# Substitutions in an antibody Fv modelled against a bacterial cold shock protein

The starting design was an antibody Fv with its heavy chain (HC) and light chain (LC) loops set against a bacterial cold shock protein of the CspA family.

Target: MQTGVVKFFNESKGYGFIVEDDSNRDIFVHITGLNGATIREKDRVQFEVVEGKKGLNAVKVKKLDADY

Starting design: VH: EVQLVESGGGLVQPGGSLRLSCAASGFTFSDFDMNWVRQAPGKGLEWVGEIQSKYLGSTTHYAESVKGRFTISRDDSKNSLYLQMNSLKTEDTAVYYCARLYVPQYPNLDDEELAAPWGQGTTVTVSS VL: DIVMTQTPLSLSVTPGQPASISCKSSQSLDDKYLGAYLNWVLQKPGQSPQRLIYEASNRDSGVPDRFSGSGSGTDFTLKISRVEAEDVGVYYCMQDKDLYTFGQGTKLEIK

Structure prediction before any mutation:
């Protein structure tokens, strides 16, 4: 279980990137990994990282409450 | 194996209507945006419209030349894409393809899911 | 609307010689994080279209390495290092940044 900040999410194309806390690496996220959540730039999220065929992918993304 | 098979083409008079179908197999149809592209005789490819995946709300967009006359729909339970064409004009005469044009770079996709398949096409002739 | 302009519209090439097709867009096709929103599609005689290149430079599976795509911004190029008889057909560039637009097509013939 990792946490991070949404770098961006392109709603018309259904993908984005999350900056993972601690590592500062960019983790790809597809809309299917949002589990119906809506995310946008600067949202804090928790997520799991899975190994995909072309790299790491964020799944089970949950939006954390703003401004904690 | 990924396949797209169009059907429903034929001869129709100007002002008439026709419904095209596209049967999809070999991939998770509901995950993908789907498109109609046409090619008039001796001409190039012209995008007709899209319907986005269920995860993007199945939103439709159309080329200006067909807006208001054509309607795209999908039935994810039947892996089927549809094009309802109304108020047909002679300039709508073309081979109509269904296609997956945009495939986002999902880390989980296999080569067949990454592909951009096109069907064989179905011919629509609008003539008096 | 993003307009796609191809040059030349027709090519006649001796087998074994290189070929180059230019595609220009009316707006930048760059993505901040991914490859550019530019695709190359081939339609061989009597066949359905097939994608060759996505994101400007990535070959689809099964596409021979004599095909290469390059470019960014508004200027893109498809190169065939050595044309073979099986390469005949019409080549289209297509943008997928804002809906979809095809270029006019470039017909490649063997002379």
């Amino acid at each position: 279980m990792q946490t991070g900040v949404v770098k961006f999410f392109n709603e018309s194309k259904g993908y984005g990137f999350i900056v993972e806390d601690d590592s500062n690496r960019d983790i790809f996220v597809h809309i299917t990994g949002l589990n119906g959540a809506t995310i946008r730039e600067k949202d804090r999220v928790q997520f799991e990282v899975v190994e995909g065929k072309k790299g790491l992918n964020a799944v089970k993304v949950k939006k954390l409450d703003a401004d904690y | 194996e990924v396949q797209l098979v169009e059907s429903g083409g034929g001869l129709v008079q100007p002002g008439g209507s026709l419904r095209l179908s596209c049967a999809a197999s070999g991939f998770t149809f509901s995950d993908f945006d789907m498109n109609w592209v046409r090619q008039a005789p001796g001409k190039g490819l012209e995008w007709v419209g899209e319907i986005q995946s269920k995860y993007l709300g199945s939103t439709t967009h159309y080329a200006e030349s067909v807006k208001g006359r054509f309607t795209i729909s999908r039935d994810d339970s039947k892996n089927s894409l549809y094009l309802q064409m109304n108020s047909l004009k002679t300039e709508d005469t073309a081979v109509y393809y269904c296609a997956r044009l945009y495939v986002p770079q999902y880390p989980n996709l296999d080569d067949e899911e990454l592909a951009a398949p096109w069907g064989q096409g179905t011919t629509v002739t609008v003539s008096s | 609307d993003i307009v796609m302009t191809q040059t030349p519209l027709s090519l006649s090439v001796t087998p074994g010689q290189p070929a180059s097709i230019s595609c220009k867009s009316s707006q930048s096709l760059d993505d901040k994080y991914l490859g550019a929103y530019l695709n190359w599609v081939l339609q061989k005689p009597g066949q359905s279209p097939q994608r060759l290149i996505y994101e400007a430079s990535n070959r689809d599976s099964g596409v021979p390495d004599r095909f290469s795509g390059s470019g960014s911004g508004t200027d893109f190029t498809l190169k065939i290092s050595r044309v073979e008889a099986e390469d005949v057909g019409v080549y289209y560039c297509m943008q997928d940044k804002d809906l979809y637009t095809f270029g006019q097509g470039t017909k490649l013939e063997i002379k």

Numbering is sequential along each chain, and residues without an HC or LC label belong to the target. In CDR-H3, HC Tyr102 lay against Lys13, HC Tyr106 and HC Pro107 met Phe28, and HC Tyr106 also touched and hydrogen-bonded to His30. In CDR-H2, HC Tyr55 and HC Leu56 rested on the helical residues Thr32 and Ile31, respectively, while HC Gln52 hydrogen-bonded to the Ser12 backbone. In CDR-L1, LC Tyr33 covered Lys7 and Phe8, and LC Leu34 met Tyr15. The backbone of LC Asp96, in CDR-L3, hydrogen-bonded to Lys13.

All structures and binding outcomes here were predicted and scored by a computer model, not measured.

## Trial 1: HC Y102E/L109E and LC L34Y

With HC Y102E/L109E and LC L34Y, the Fv was predicted to bind worse than the starting design. Previously, HC Tyr102 had leaned on Lys13 and LC Leu34 on Tyr15, while HC Leu109 had no consistent partner. The variant could not be placed reliably, so its contacts were unknown. Losing the ring beside Lys13 may have mattered, but no substitution was isolated.

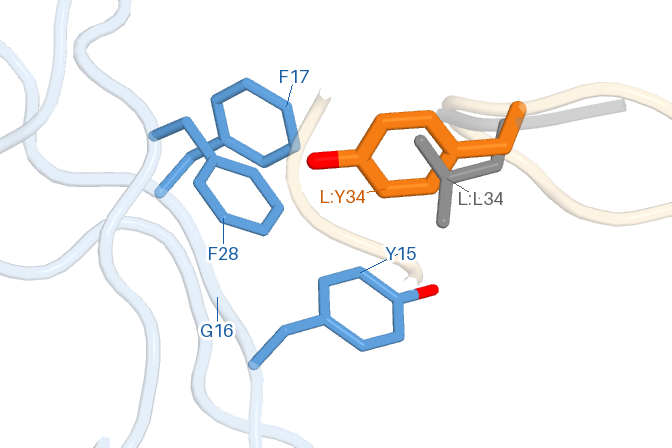
LC L34Y is overlaid on the earlier pose near Tyr15, Phe17 and Phe28, with the old side chain gray, the new one orange and target residues blue. Only one of the repeated predictions is pictured each time, with dashes for its possible hydrogen bonds; the discussion ignores those that don't recur across predictions.

## Trial 2: HC L109W and LC Y33W/Y37Q

Combining HC L109W with LC Y33W/Y37Q gave a design inferior to the start by the score. It enlarged the LC ring that had covered Lys7 and Phe8, removed another that had grazed Asn10, Lys13 and Tyr15, and added bulk at an HC position without steady contact. No dependable pose emerged to show which change was responsible.

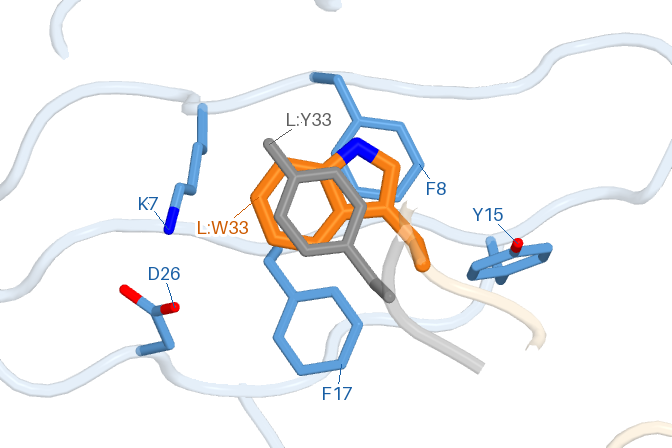
LC Y33W is superimposed on the earlier pose beside Lys7, Phe8, Tyr15, Phe17 and Asp26.

## Trial 3: LC L34G

LC L34G was predicted to be harmless but brought no gain, so the starting design was retained. The leucine had rested on Tyr15, whereas glycine made no lasting contact. That hydrophobic contact therefore seemed to contribute little.

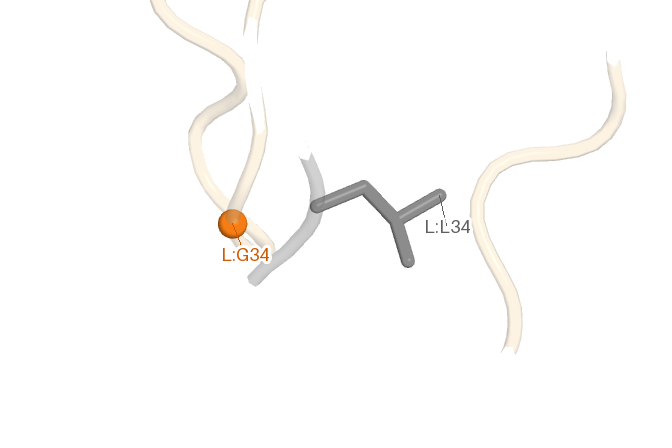
LC L34G is shown with the old binder laid onto the new pose.

## Trial 4: LC D31I

LC D31I was predicted to be harmful relative to the start. This CDR-L1 aspartate had only brushed Tyr15, and the isoleucine variant had no reliable pose. So faint a contact did not explain the result, although a branched, nonpolar side chain might have disturbed the loop.

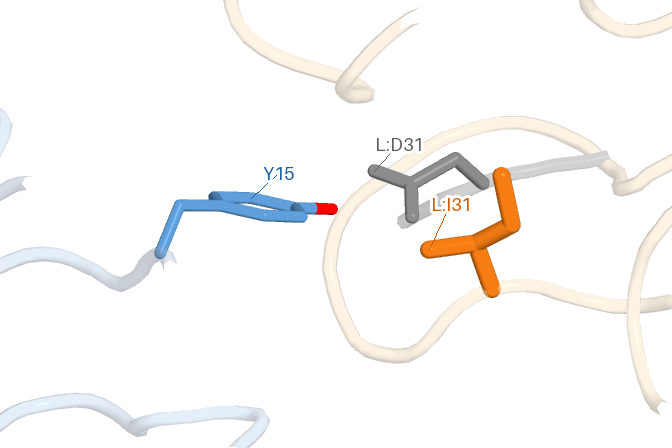
LC D31I is shown beside Tyr15.

## Trial 5: HC P107W

The HC P107W variant was predicted to bind far better than the start and became the best design so far. Proline had touched Phe28, while tryptophan lay against His30 and Thr32. Elsewhere in CDR-H3, HC Pro104 gained contact with Phe28 and His30, and the HC Tyr106 backbone hydrogen-bonded to Asn57. The broad indole probably covered more surface, and releasing proline's backbone constraint may have let the loop settle more closely.

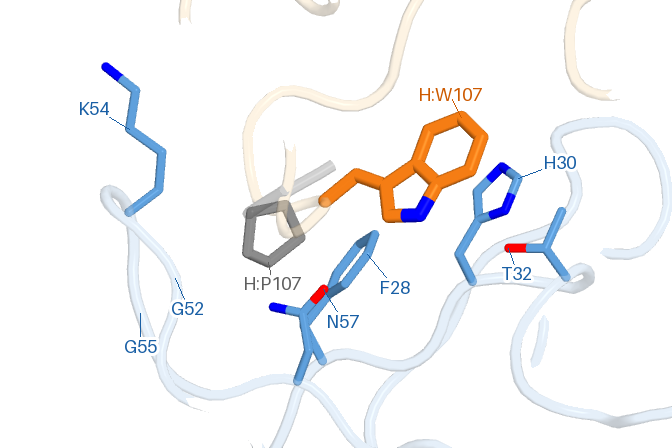
HC P107W is shown among Phe28, His30, Thr32, Lys54 and Asn57.

## Trial 6: LC D96E

Adding LC D96E left predicted binding about level with the best design so far, and it was not kept. Both residues bonded to Lys13 through their backbone, which plausibly made side-chain length unimportant. HC Pro104 lost its contact with His30 at no evident cost.

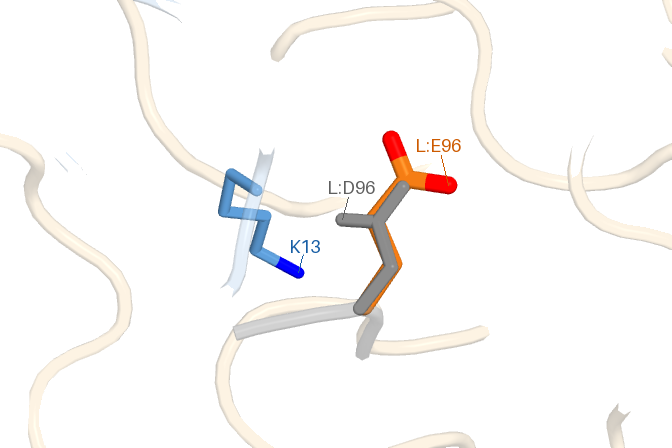
LC D96E is shown next to Lys13.

## Trial 7: HC Y102R

By the score, HC Y102R was far inferior to the best design so far. The tyrosine had lain against Lys13, and the arginine variant could not be positioned with confidence. An aromatic ring can accommodate both the hydrocarbon stem and the charge of a lysine, whereas arginine may repel it. Since the glutamate-containing variant in trial 1 also fared worse, loss of the ring was a plausible common cause.

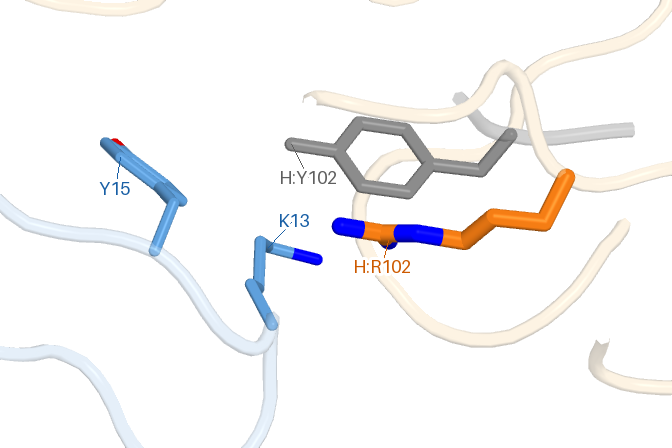
HC Y102R is shown with Lys13 and Tyr15.

## Trial 8: HC Y106W

HC Y106W was predicted to be helpful and was carried forward with HC P107W. Tryptophan preserved the tyrosine's contacts with Phe28 and Lys54 and its backbone hydrogen bond to Asn57, and additionally reached Phe17 and Gly55. The larger ring appeared better suited to spanning the strand phenylalanines and the neighbouring target loop.

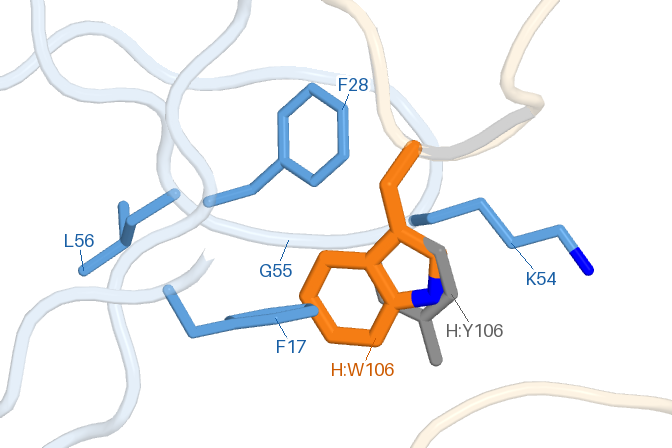
HC Y106W is shown among Phe17, Phe28, Lys54, Gly55 and Leu56.

## Trial 9: HC Y55E/P104Y and LC D96S

The design carrying HC Y55E/P104Y and LC D96S was predicted to bind far worse than the best so far. HC Glu55 stayed on Ile31 and Thr32, and LC Ser96 kept the backbone bond to Lys13. HC Tyr104 extended beyond Phe28 to Lys13, Tyr15 and His30, and hydrogen-bonded to the Lys13 backbone. New hydrogen bonds also joined LC Tyr33 to Lys7 and the LC Lys97 backbone to Lys13.

However, HC Tyr102 lost Lys13 and LC Leu34 lost Phe17. Displacing HC Tyr102, or putting a charge against nonpolar Ile31, may have outweighed the added contacts, but the causes could not be separated.

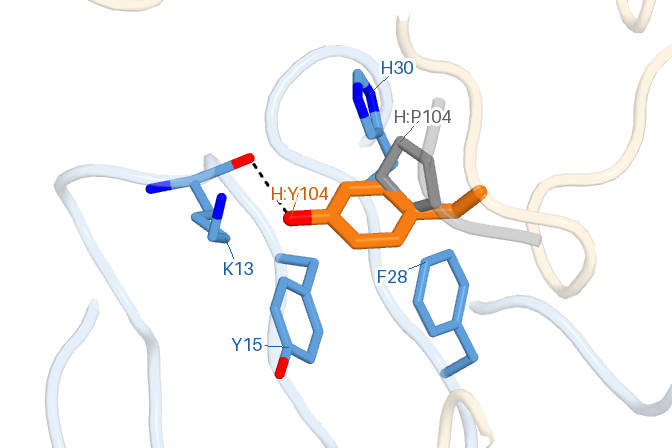
HC P104Y is shown with Lys13, Tyr15, Phe28 and His30.

## Trial 10: HC Y55H/Y102W and LC Y37W

Together, HC Y55H/Y102W and LC Y37W were superior by the score and joined the best design so far. HC His55 retained Ile31 and Thr32. HC Trp102 and LC Trp37 each lay against both Lys13 and Tyr15, whereas the tyrosines had rested only on Lys13, with LC Tyr37 hydrogen-bonding to Tyr15.

LC Tyr33 gained a hydrogen bond to Lys7 and contact with Asp26, while LC Lys32 approached the like-charged Lys7. LC Asp31 lost a hydrogen bond to Tyr15, and LC Leu34 left Phe17. Aromatic packing around Tyr15 may have more than repaid the lost hydrogen bonds, although no single substitution could be credited.

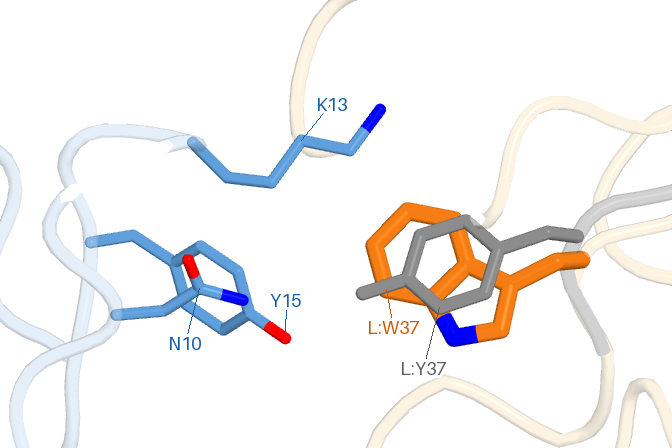
LC Y37W is shown near Asn10, Lys13 and Tyr15.

## Trial 11: HC G57K

HC G57K made no appreciable difference to predicted binding and was not retained. Neither glycine nor lysine engaged the target steadily, suggesting that this CDR-H2 position lay outside the working interface.

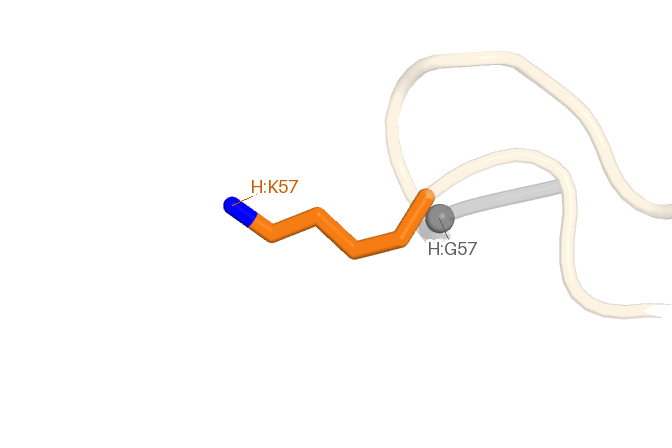
HC G57K is shown with no target residue near enough to draw.

## Trial 12: HC Q52K

HC Q52K was predicted to be harmless, without displacing the best design so far. Lysine reproduced glutamine's hydrogen bond to the Ser12 backbone, so either donor apparently sufficed.

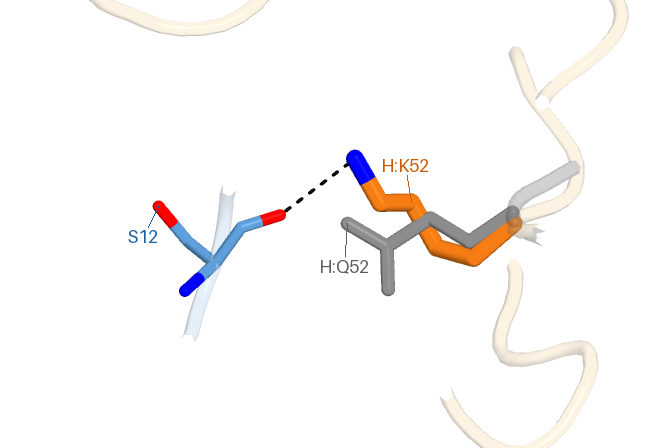
HC Q52K is shown beside Ser12.

## Trial 13: HC L56Y

With HC L56Y, the Fv was predicted to bind worse than the best design so far. Tyrosine kept leucine's contacts with Gly14 and Ile31, reached Lys13, and hydrogen-bonded to the Lys13 and Gly14 backbones. HC Pro104 also regained His30, and LC Asp31 its bond to Tyr15. These gains did not explain the decline; crowding or the cost of burying polar groups may have offset them.

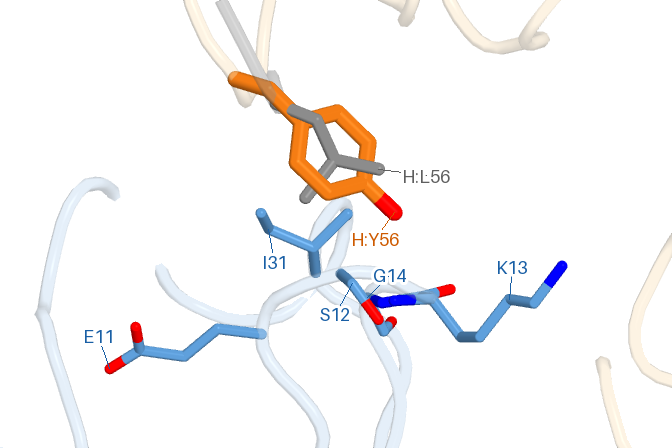
HC L56Y is shown with Glu11, Ser12, Lys13, Gly14 and Ile31.

## Trial 14: LC K32E

By the score, LC K32E was about equal to the best design so far and was not adopted. It replaced a like-charge approach to Lys7 with a salt bridge. The pairing looked favorable, but screening by water may have left it worth little.

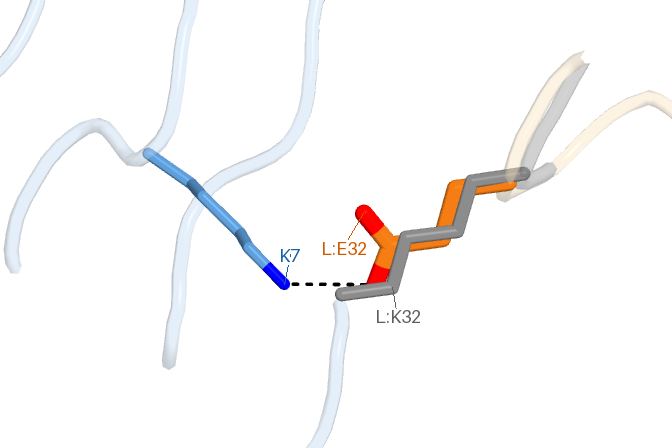
LC K32E is shown next to Lys7.

## Trial 15: HC Q105S/D111W and LC E55Y

HC Q105S/D111W with LC E55Y was predicted to be very harmful. HC Gln105 had lain along Lys54, while HC Asp111 and LC Glu55, in CDR-L2, had formed salt bridges with Lys53 and Lys54, respectively. HC Ser105 and HC Trp111 merely skimmed their lysines, and LC Tyr55 had no stable partner.

HC Leu56 also lost its packing against Gly14, HC Trp106 against Gly55 and HC Asn108 against Asn57, although HC Pro104 recovered His30 and LC Asp31 its bond to Tyr15. Loss of charge pairing with the lysine-bearing loop was a likely cause, but the substitutions were not tested separately.

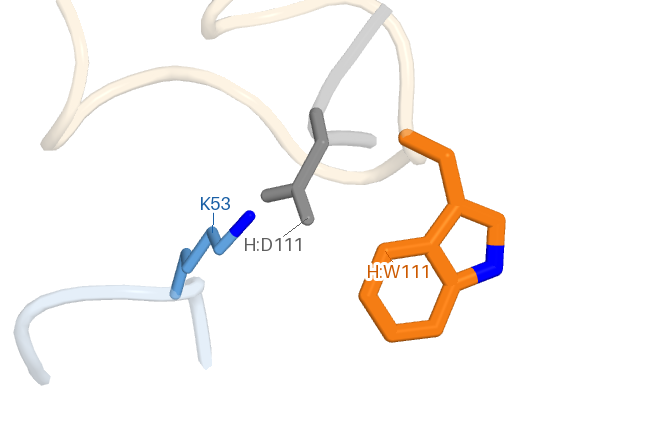
HC D111W is shown near Lys53, with the old binder laid onto the new pose.

## HC Y55H/Y102W/Y106W/P107W and LC Y37W

The best design overall came from trial 10 and included the substitutions from trials 5 and 8. It was predicted to bind far better than the start, with a confidently modelled interface.

Final design: VH: EVQLVESGGGLVQPGGSLRLSCAASGFTFSDFDMNWVRQAPGKGLEWVGEIQSKHLGSTTHYAESVKGRFTISRDDSKNSLYLQMNSLKTEDTAVYYCARLWVPQWWNLDDEELAAPWGQGTTVTVSS VL: DIVMTQTPLSLSVTPGQPASISCKSSQSLDDKYLGAWLNWVLQKPGQSPQRLIYEASNRDSGVPDRFSGSGSGTDFTLKISRVEAEDVGVYYCMQDKDLYTFGQGTKLEIK

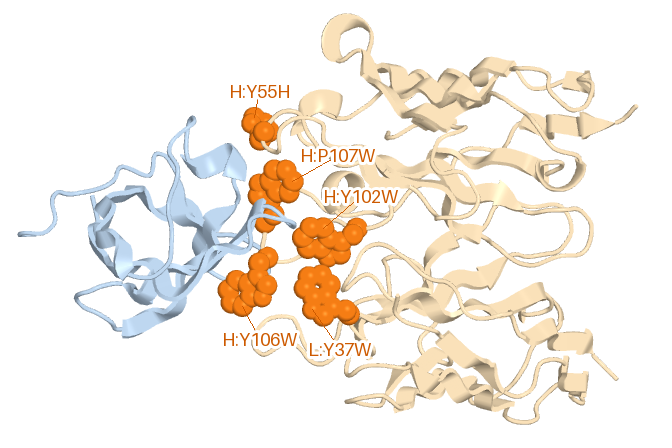
The final complex is shown with the target pale blue, the binder pale orange and side chains that differ from the start as orange spheres.

The predictions favored large aromatic side chains in CDR-H3, most clearly HC Trp106 across Phe17, Phe28 and Lys54, and HC Trp107 across Phe28, His30 and Thr32. Grouped substitutions also supported rings at HC 102 and LC 37 around Lys13 and Tyr15, and acidic residues at HC 111 and LC 55 opposite Lys53 and Lys54. Leucine was preferred to tyrosine at HC 56, and LC Tyr33 remained over Lys7 and Phe8. The single changes tried at HC 52, HC 57, LC 32, LC 34 and LC 96 mattered little.

The predictions argued against charge at HC 102, isoleucine at LC 31 and stripping away the partners of Lys53 and Lys54. They favored broad aromatic coverage with those salt bridges intact, while extra hydrogen bonds alone were no assurance of better predicted binding.